# Reading a Hydrolase Surface: Questions and Answers on One Minibinder

An exposed tryptophan is the landmark of this site: a broad, flat aromatic ring on a helix, with an arginine and a histidine close by. It belongs to a bacterial SGNH/GDSL hydrolase family protein, the target here. The binder is a 65-residue minibinder. A structure prediction model produced every complex and every outcome described below; none was measured in a laboratory.

Target sequence: MAAAVLGLLLFWAGAPAQALPFSEVVSLGRRIWHNECRGTVSGLTSWNDGEEFASLGIGHFIWYPEGQQGPFQESFPMLLEYLERHGVTLPEWLMVSVGSPWASREEFLAQRRSERMLQLRRLLAGTTGLQARFIVARLESALPKMLTVLPPEDRERVSSRFHALARQSGGVYALVDYVNFKGEGLKPQERYNGQAWGLLQVLQEMRQPTVAEFAAAADRVLTRRVQNSPPERNEARWLSGWRQRLSTYRAES

Starting binder sequence: MTKAEVIAALKALFAEAEANGGKMSAENAKKTDELIDELLELNDETGDIEELYDVLEAYHEYYLR

Here is the predicted structure of the unmutated complex.
């Protein structure tokens, strides 16, 4: 009697409030891979010209060389931890790495066919679904942080909009892409006239909880950024390209 | 090997693993990795990743072993 009741309670525990079925997670991963890597395997292991880090996986998760740090969130080690927690066997060298073993873009490209690069490429190509789930999980874990900077009376509205978007793959795609594009909106120094332009500000700007309104709200937020920017930055020149990216949220990718 | 031949070989290895409780021998695991490497290289030359999804999904299952 008591053991059966306890067993049922254990079956309820452990699942996060993930809204997406597996087929939509696969679809999300494919859209992210296409947008970040052009759907190529070589795009899964890249190092962009002028950057001080490797960009790995469908989300171009950042990995700084061993002994180096930088201003951007280093998400690749977090992905590795996530993969292990979800049953993925990592190559030993990767498990013990404390940073990218390739010290520069030149070395990274020269090592394209090395055994370590091939192992990494196979790992990333074989785990795109888990990478998509990781992206969703990170996005969901960011919501409490965004809510704490709001007055209590505003929290339910922003939370409701976030969750309404997160219940569908089109909404998760828009949320993920915008965070990659313009950030969460939590950094105090990333403001013009006291107004930031990250995910939090778009969620506050929305008038209804739809993907189309998310895109429209993002347009208004970024237009305001341009209006508030110092004139010498000429940020208006970027607005058409920004709007092109926002248009992908409404359209089928 | 052609892309289609590599895909067929991988599917045969995964079918063998499925018949063996989801497990691969060390020899078959090494062969699988070599075939995946060849497939990924062939695919970047052609640029069509849609053919790969079923095989990559099966390879994913292998990693969760």
């Amino acid at each position: 009697m008591a053991a059966a009741v306890l067993g049922l309670l254990l079956f309820w525990a452990g699942a996060p409030a993930q809204a997406l079925p597996f087929s939509e997670v696969v679809s999300l991963g494919r859209r992210i891979w296409h947008n970040e890597c052009r759907g190529t395997v070589s795009g899964l292991t890249s190092w962009n010209d002028g950057e001080e880090f490797a960009s790995l996986g469908i989300g171009h998760f950042i990995w700084y060389p061993e002994g180096q740090q930088g201003p951007f969130q280093e998400s690749f080690p977090m992905l590795l931890e996530y993969l292990e927690r979800h049953g993925v066997t990592l190559p030993e060298w990767l498990m013990v790495s404390v940073g990218s073993p390739w010290a520069s873009r030149e070395e990274f490209l020269a090592q394209r066919r090395s055994e370590r690069m091939l192992q990494l490429r196979r790992l990333l190509a074989g785990t795109t679904g888990l990478q998509a789930r990781f992206i969703v999980a990170r996005l969901e874990s960011a919501l409490p942080k965004m809510l704490t900077v709001l007055p209590p009376e505003d929290r339910e509205r922003v939370s409701s909009r976030f969750h309404a978007l997160a219940r569908q793959s089109g909404g998760v795609y828009a949320l993920v892409d915008y965070v990659n594009f313009k950030g969460e909106g939590l950094k105090p120094q990333e403001r013009y006239n006291g107004q930031a332009w990250g995910l939090l500000q778009v969620l506050q700007e929305m008038r209804q909880p739809t993907v189309a309104e998310f895109a429209a709200a993002a347009d208004r937020v970024l237009t305001r950024r341009v209006q508030n920017s110092p004139p010498e930055r000429n940020e208006a020149r970027w607005l058409s390209g920004w709007r092109q990216r926002l248009s992908t949220y409404r359209a089928e990718s | 090997m052609t892309k289609a031949e590599v895909i067929a070989a991988l599917k045969a290895l995964f079918a063998e693993a499925e018949a063996n409780g989801g497990k691969m021998s060390a020899e078959n695991a090494k062969k699988t990795d070599e075939l995946i490497d060849e497939l990924l290289e062939l695919n970047d030359e052609t640029g069509d990743i849609e053919e790969l999804y079923d095989v990559l999904e099966a390879y994913h299952e292998y990693y969760l072993r």

The tryptophan is the target's W33, with R30 and H34 nearby. Further along lie R121, R122 and A125 on a helix, and two loop stretches, R38 to T40 and G87 to T89. The binder faces them mainly with its helices 2 and 3. Each mutant below is compared with the reference, the best design so far, which at first is the starting binder.

1. What happens if the binder takes N28D and I49Y, with L56A alongside? The mutant ranks far worse, and the reference stays. N28, on helix 2, has no steady contact to lose. On helix 3, I49 packs against the target's W33, and L56 against W33 and A125. With all three mutations the model settles on no trustworthy pose. Alanine's smaller side chain may leave W33 poorly covered, but the mutations are not separated.

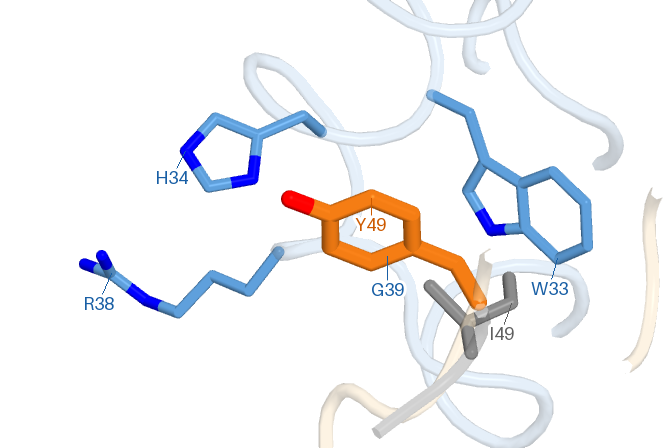
Close-up of I49Y, with the old side chain in gray, the new one in orange and the target's W33, H34, R38 and G39 in blue. These views use one predicted model apiece and draw its polar contacts as dashes; the description keeps to bonds found in a majority of the models.

2. What if S25T, L40F and Y53A are combined? This mutant ranks better and becomes the reference. On helix 2, L40 lies against the target's V41, R121 and A125; F40 keeps those contacts and adds R122. On helix 3, Y53 gives up most of its packing on R30, while the unchanged I49 now reaches R30 and H34. T25, in a loop, has no steady contact, as before. The broader aromatic ring at 40 may help, though the credit cannot be divided.

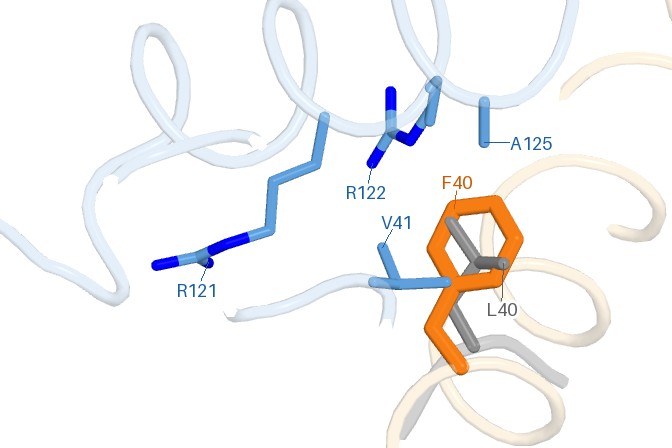
Close-up of L40F with the target's V41, R121, R122 and A125.

3. Does the ring at position 40 matter, or will another greasy side chain do, as in F40M? The mutant ranks far worse, so F40 stays. M40 still packs on the target's V41, R121 and R122 but loses A125, and elsewhere L56 loses A125 too. N43 gains a hydrogen bond to the backbone of G39, which does not rescue the ranking. As this is a single mutation, the likely inference is that this patch favors a flat aromatic ring over a flexible chain.

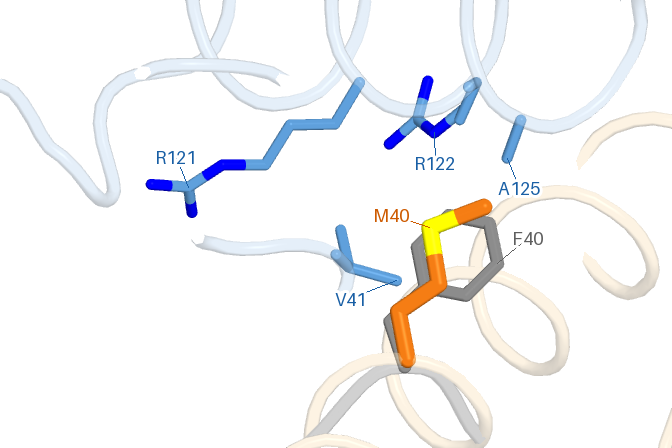
Close-up of F40M with the target's V41, R121, R122 and A125.

4. How does the reference take D44N, L56S and E57I together? It ranks far worse with them, and none is kept. In the reference, D44 on helix 2 hydrogen-bonds to S42 and to the backbone of V41 and S42, L56 packs on W33 and A125, and E57 makes only slight contact with F22. The mutant has no reliable pose. A small polar serine is a poor substitute for leucine beside tryptophan, which may contribute, but the three effects cannot be told apart.

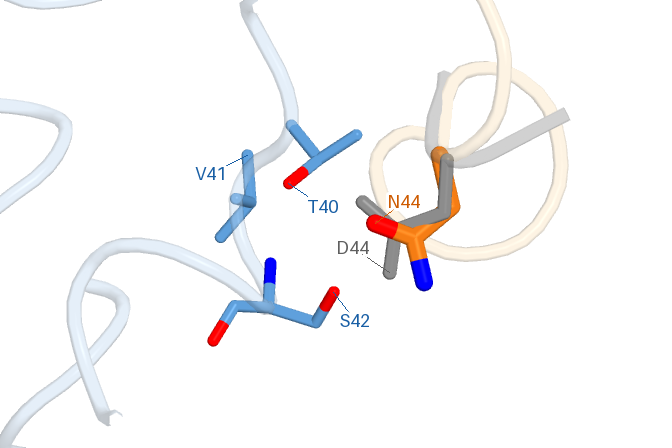
Close-up of D44N, laid onto the earlier design's pose, with the target's T40, V41 and S42.

5. And E57Q, on its own? The mutant ranks better, and Q57 joins the reference. E57, on helix 3, only grazed the target's F22, and Q57 has no steady contact at all. N43 gains a hydrogen bond to the backbone of G39, but F40M gained the same bond and fell, so that alone is not an explanation. Perhaps a charge with no partner is better replaced by a neutral polar group; the contacts do not settle it.

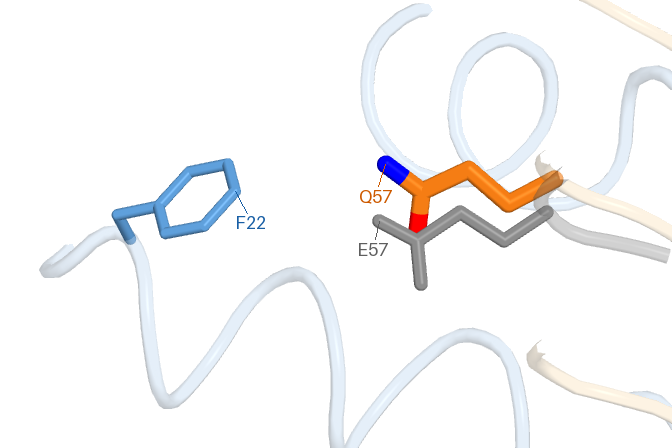
Close-up of E57Q with the target's F22.

6. What do E50V and L56Y do as a pair? Together they rank far worse, and the reference is unchanged. E50, on helix 3, forms a salt bridge with the target's R30, and L56 fills space against W33 and A125. Valine cannot pair with an arginine's charge, and tyrosine is much bulkier than leucine. Either could be at fault, since the model finds no dependable pose for the pair.

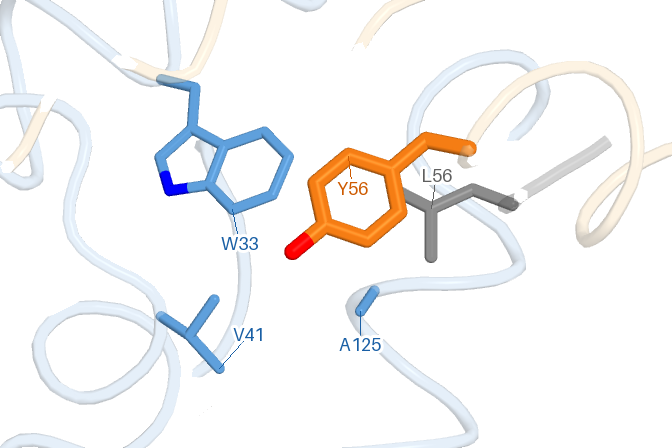
Close-up of L56Y with the target's W33, V41 and A125.

7. Can the acids trade lengths, with D37E on helix 2 and E50D on helix 3? The mutant ranks far worse, and both acids stay as they were. E37 retains its salt bridge with R122 and its packing on L118. D50, one carbon shorter, hardly meets R30, and its salt bridge is gone. H60 gains packing, but L64 loses its backbone hydrogen bond with T89. The shorter acid at 50 is the more visible loss, though D37E is not cleared.

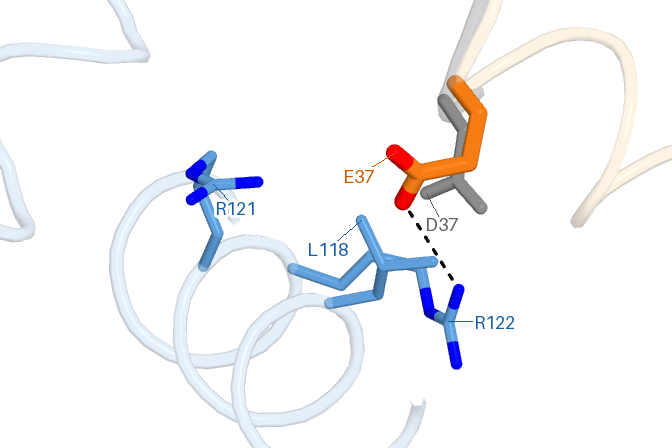
Close-up of D37E with the target's L118, R121 and R122.

8. Would a histidine serve at that position, as E50H? It ranks far worse, and E50 remains. H50 still packs on R30 and hydrogen-bonds to it, but the salt bridge disappears. With only one mutation made, the inference is that contact with R30 is not enough here, and that a negative charge suits this arginine better.

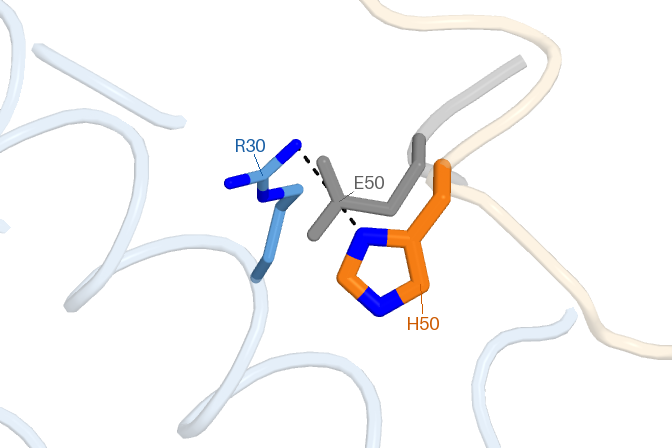
Close-up of E50H with the target's R30.

9. What follows from R65L, at the very end of the chain? The mutant ranks far worse, and R65 is retained. R65 holds the target's T89 through its own backbone, not its side chain, yet L65 loses that bond and all steady contact. I36 also stops packing on R122. Leucine lacks arginine's charge and polarity, which may unsettle the chain end, though the contacts do not show how.

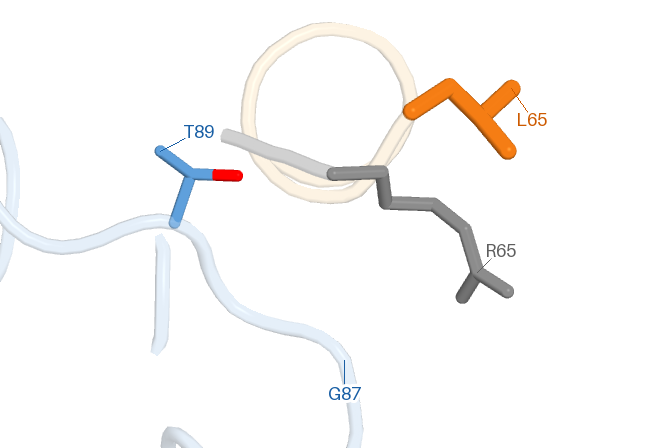
Close-up of R65L with the target's G87 and T89.

10. Is a polar replacement gentler, as in R65N? No: this mutant also ranks far worse, and the reference holds. The backbone hydrogen bond to T89 is lost again, and so is packing by I36 on R122, I49 on H34 and E50 on R30. Polarity alone evidently does not replace arginine; its charge or length may matter.

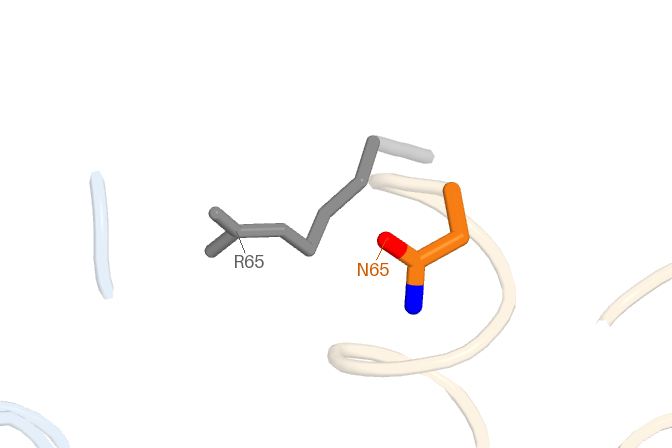
Close-up of R65N, with the old binder laid onto the new pose; no target residue is close enough to be drawn.

11. What if D33N, D44R and R65K arrive together? The mutant ranks far worse and is set aside. D33, on helix 2, forms a salt bridge with the target's R122, which a neutral asparagine cannot. D44's hydrogen bonds at V41 and S42 come from an acid, and arginine reverses its charge. No convincing pose emerges, so the blame cannot be shared out, nor can R65K be judged alone.

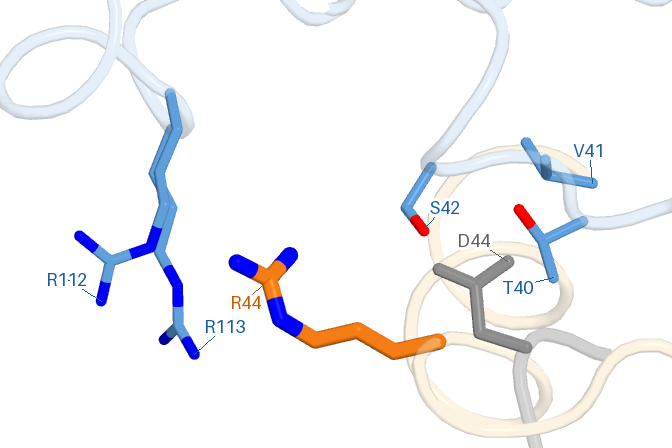
Close-up of D44R with the target's T40, V41, S42, R112 and R113.

12. How do I49T and Y63R fare on helix 3? They rank better, and both enter the reference. T49 keeps I49's packing on R30, W33, H34 and G39, and adds a hydrogen bond to H34, which isoleucine's side chain cannot make. Position 63 has no steady contact before or after. E50 loses its salt bridge with R30, yet the ranking rises, so that pairing is not indispensable in every context. The new bond is a plausible benefit, but Y63R is not separated from it.

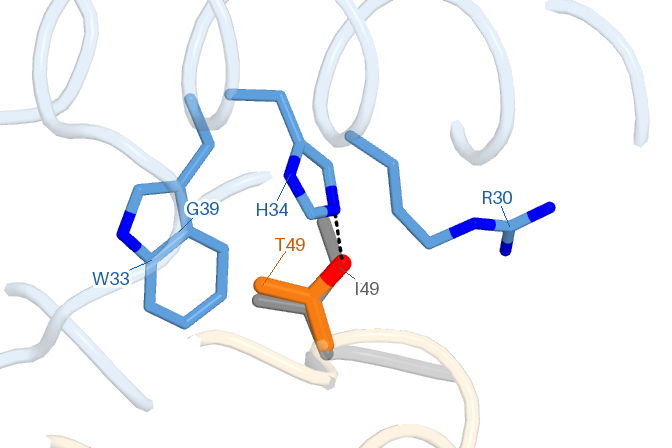
Close-up of I49T with the target's R30, W33, H34 and G39.

13. What becomes of the reference with G47A, E50M and L64F? It ranks far worse, and all three are dropped. A47, in a loop, now packs on H34, while M50 touches R30 as lightly as E50 did. F64 spreads over R122, L123 and G126 but loses L64's backbone bond with T89. The whole pose shifts, and F40 leaves V41, R122 and A125. The larger ring at 64 may force this movement, though the mutations came together.

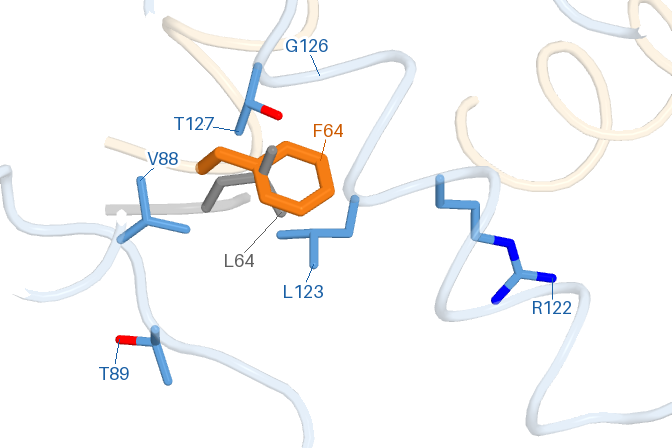
Close-up of L64F with the target's V88, T89, R122, L123, G126 and T127.

14. Does I36M, on helix 2, change anything? It ranks about the same, so the reference is kept. I36 and M36 both pack on the target's R122, and D37 gains packing there too. Both side chains are greasy and similar in size, which fits the even result.

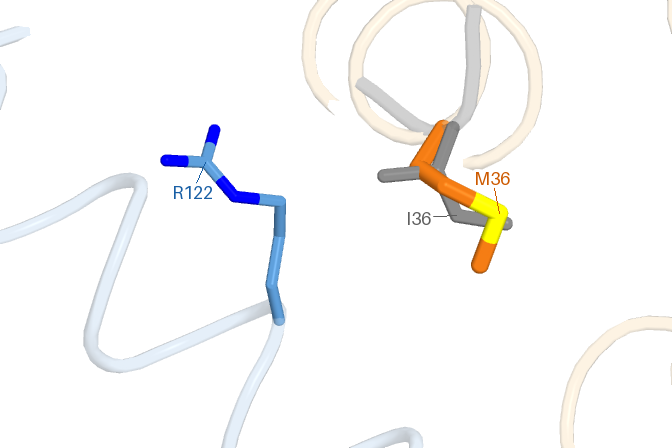
Close-up of I36M with the target's R122.

15. Can position 64 carry a charge, as L64R? The mutant ranks far worse, and L64 stays. R64 has no steady contact: the packing on G126 and the backbone bond with T89 both go, and R65 loses its own bond to T89. A long, charged side chain seems ill suited to a place where leucine packs closely.

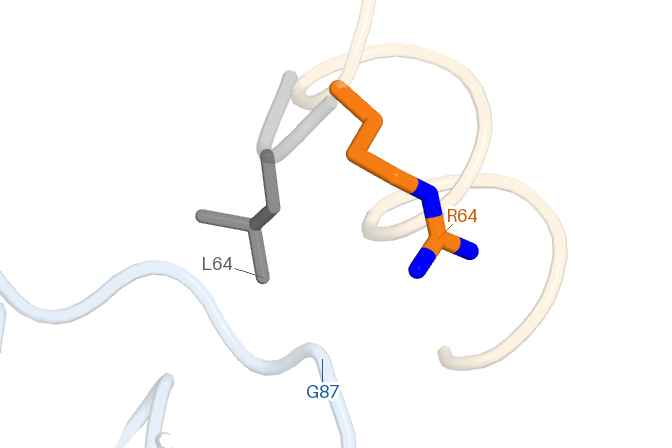
Close-up of L64R, with the old binder laid onto the new pose and the target's G87.

16. What about F40R with Q57W? The pair ranks far worse and goes no further. F40 covers the target's V41, R121, R122 and A125, while Q57 only brushes F22. The model offers no trustworthy pose. Placing a positive charge beside two arginines invites repulsion, a likely but unproven cause because Q57W came too.

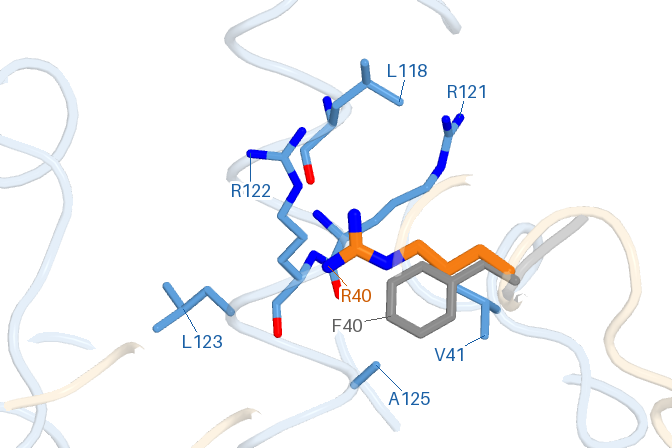
Close-up of F40R, laid onto the earlier design's pose, with the target's V41, L118, R121, R122, L123 and A125.

17. Finally, what does Y59F cost or gain by removing one hydroxyl? The mutant ranks far worse, and Y59 is kept. F59 still packs on R122 and even adds G126, but L64 and R65 both lose their backbone bonds to T89. The tyrosine's polar group seems to matter, though no hydrogen bond from it to the target is seen, so its role stays unclear.

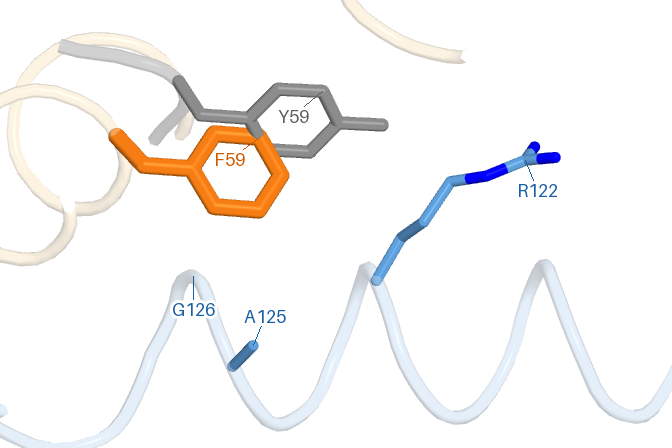
Close-up of Y59F with the target's R122, A125 and G126.

The best design is therefore the reference reached with I49T and Y63R. It carries S25T, L40F, I49T, Y53A, E57Q and Y63R, and is predicted to rank far better than the starting binder.

Final binder sequence: MTKAEVIAALKALFAEAEANGGKMTAENAKKTDELIDELFELNDETGDTEELADVLQAYHEYRLR

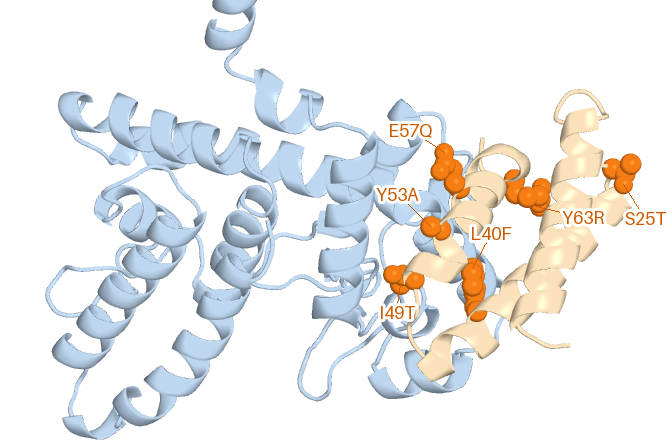
The whole final complex, target in pale blue and binder in pale orange, with the side chains that differ from the start as orange spheres.

What does this target want from a binder? The predictions favor an aromatic ring at 40, over V41, R121, R122 and A125; methionine fails there alone, and arginine fails in company. They favor acids on helix 2 facing the target's arginines, D33 and D37 toward R122 and E41 toward R113, with D44 hydrogen-bonding around V41 and S42. Changes at 33, 37 and 44 were only tried in combinations, so their separate worth is uncertain, and E41 was never changed.

Around W33, the predictions favor a compact side chain at 49, with threonine also bonding to H34, and leucine at 56, where alanine, serine and tyrosine all appear in failed combinations. Glutamate is the safest choice at 50, even though its salt bridge with R30 is absent from the final design. At the far end, Y59, L64 and R65 are best left alone: the losses there go with broken backbone bonds to T89. Position 36 accepts either isoleucine or methionine. What to avoid is a positive charge at 64, probably one at 40 too, and any change that loosens the chain end from T89.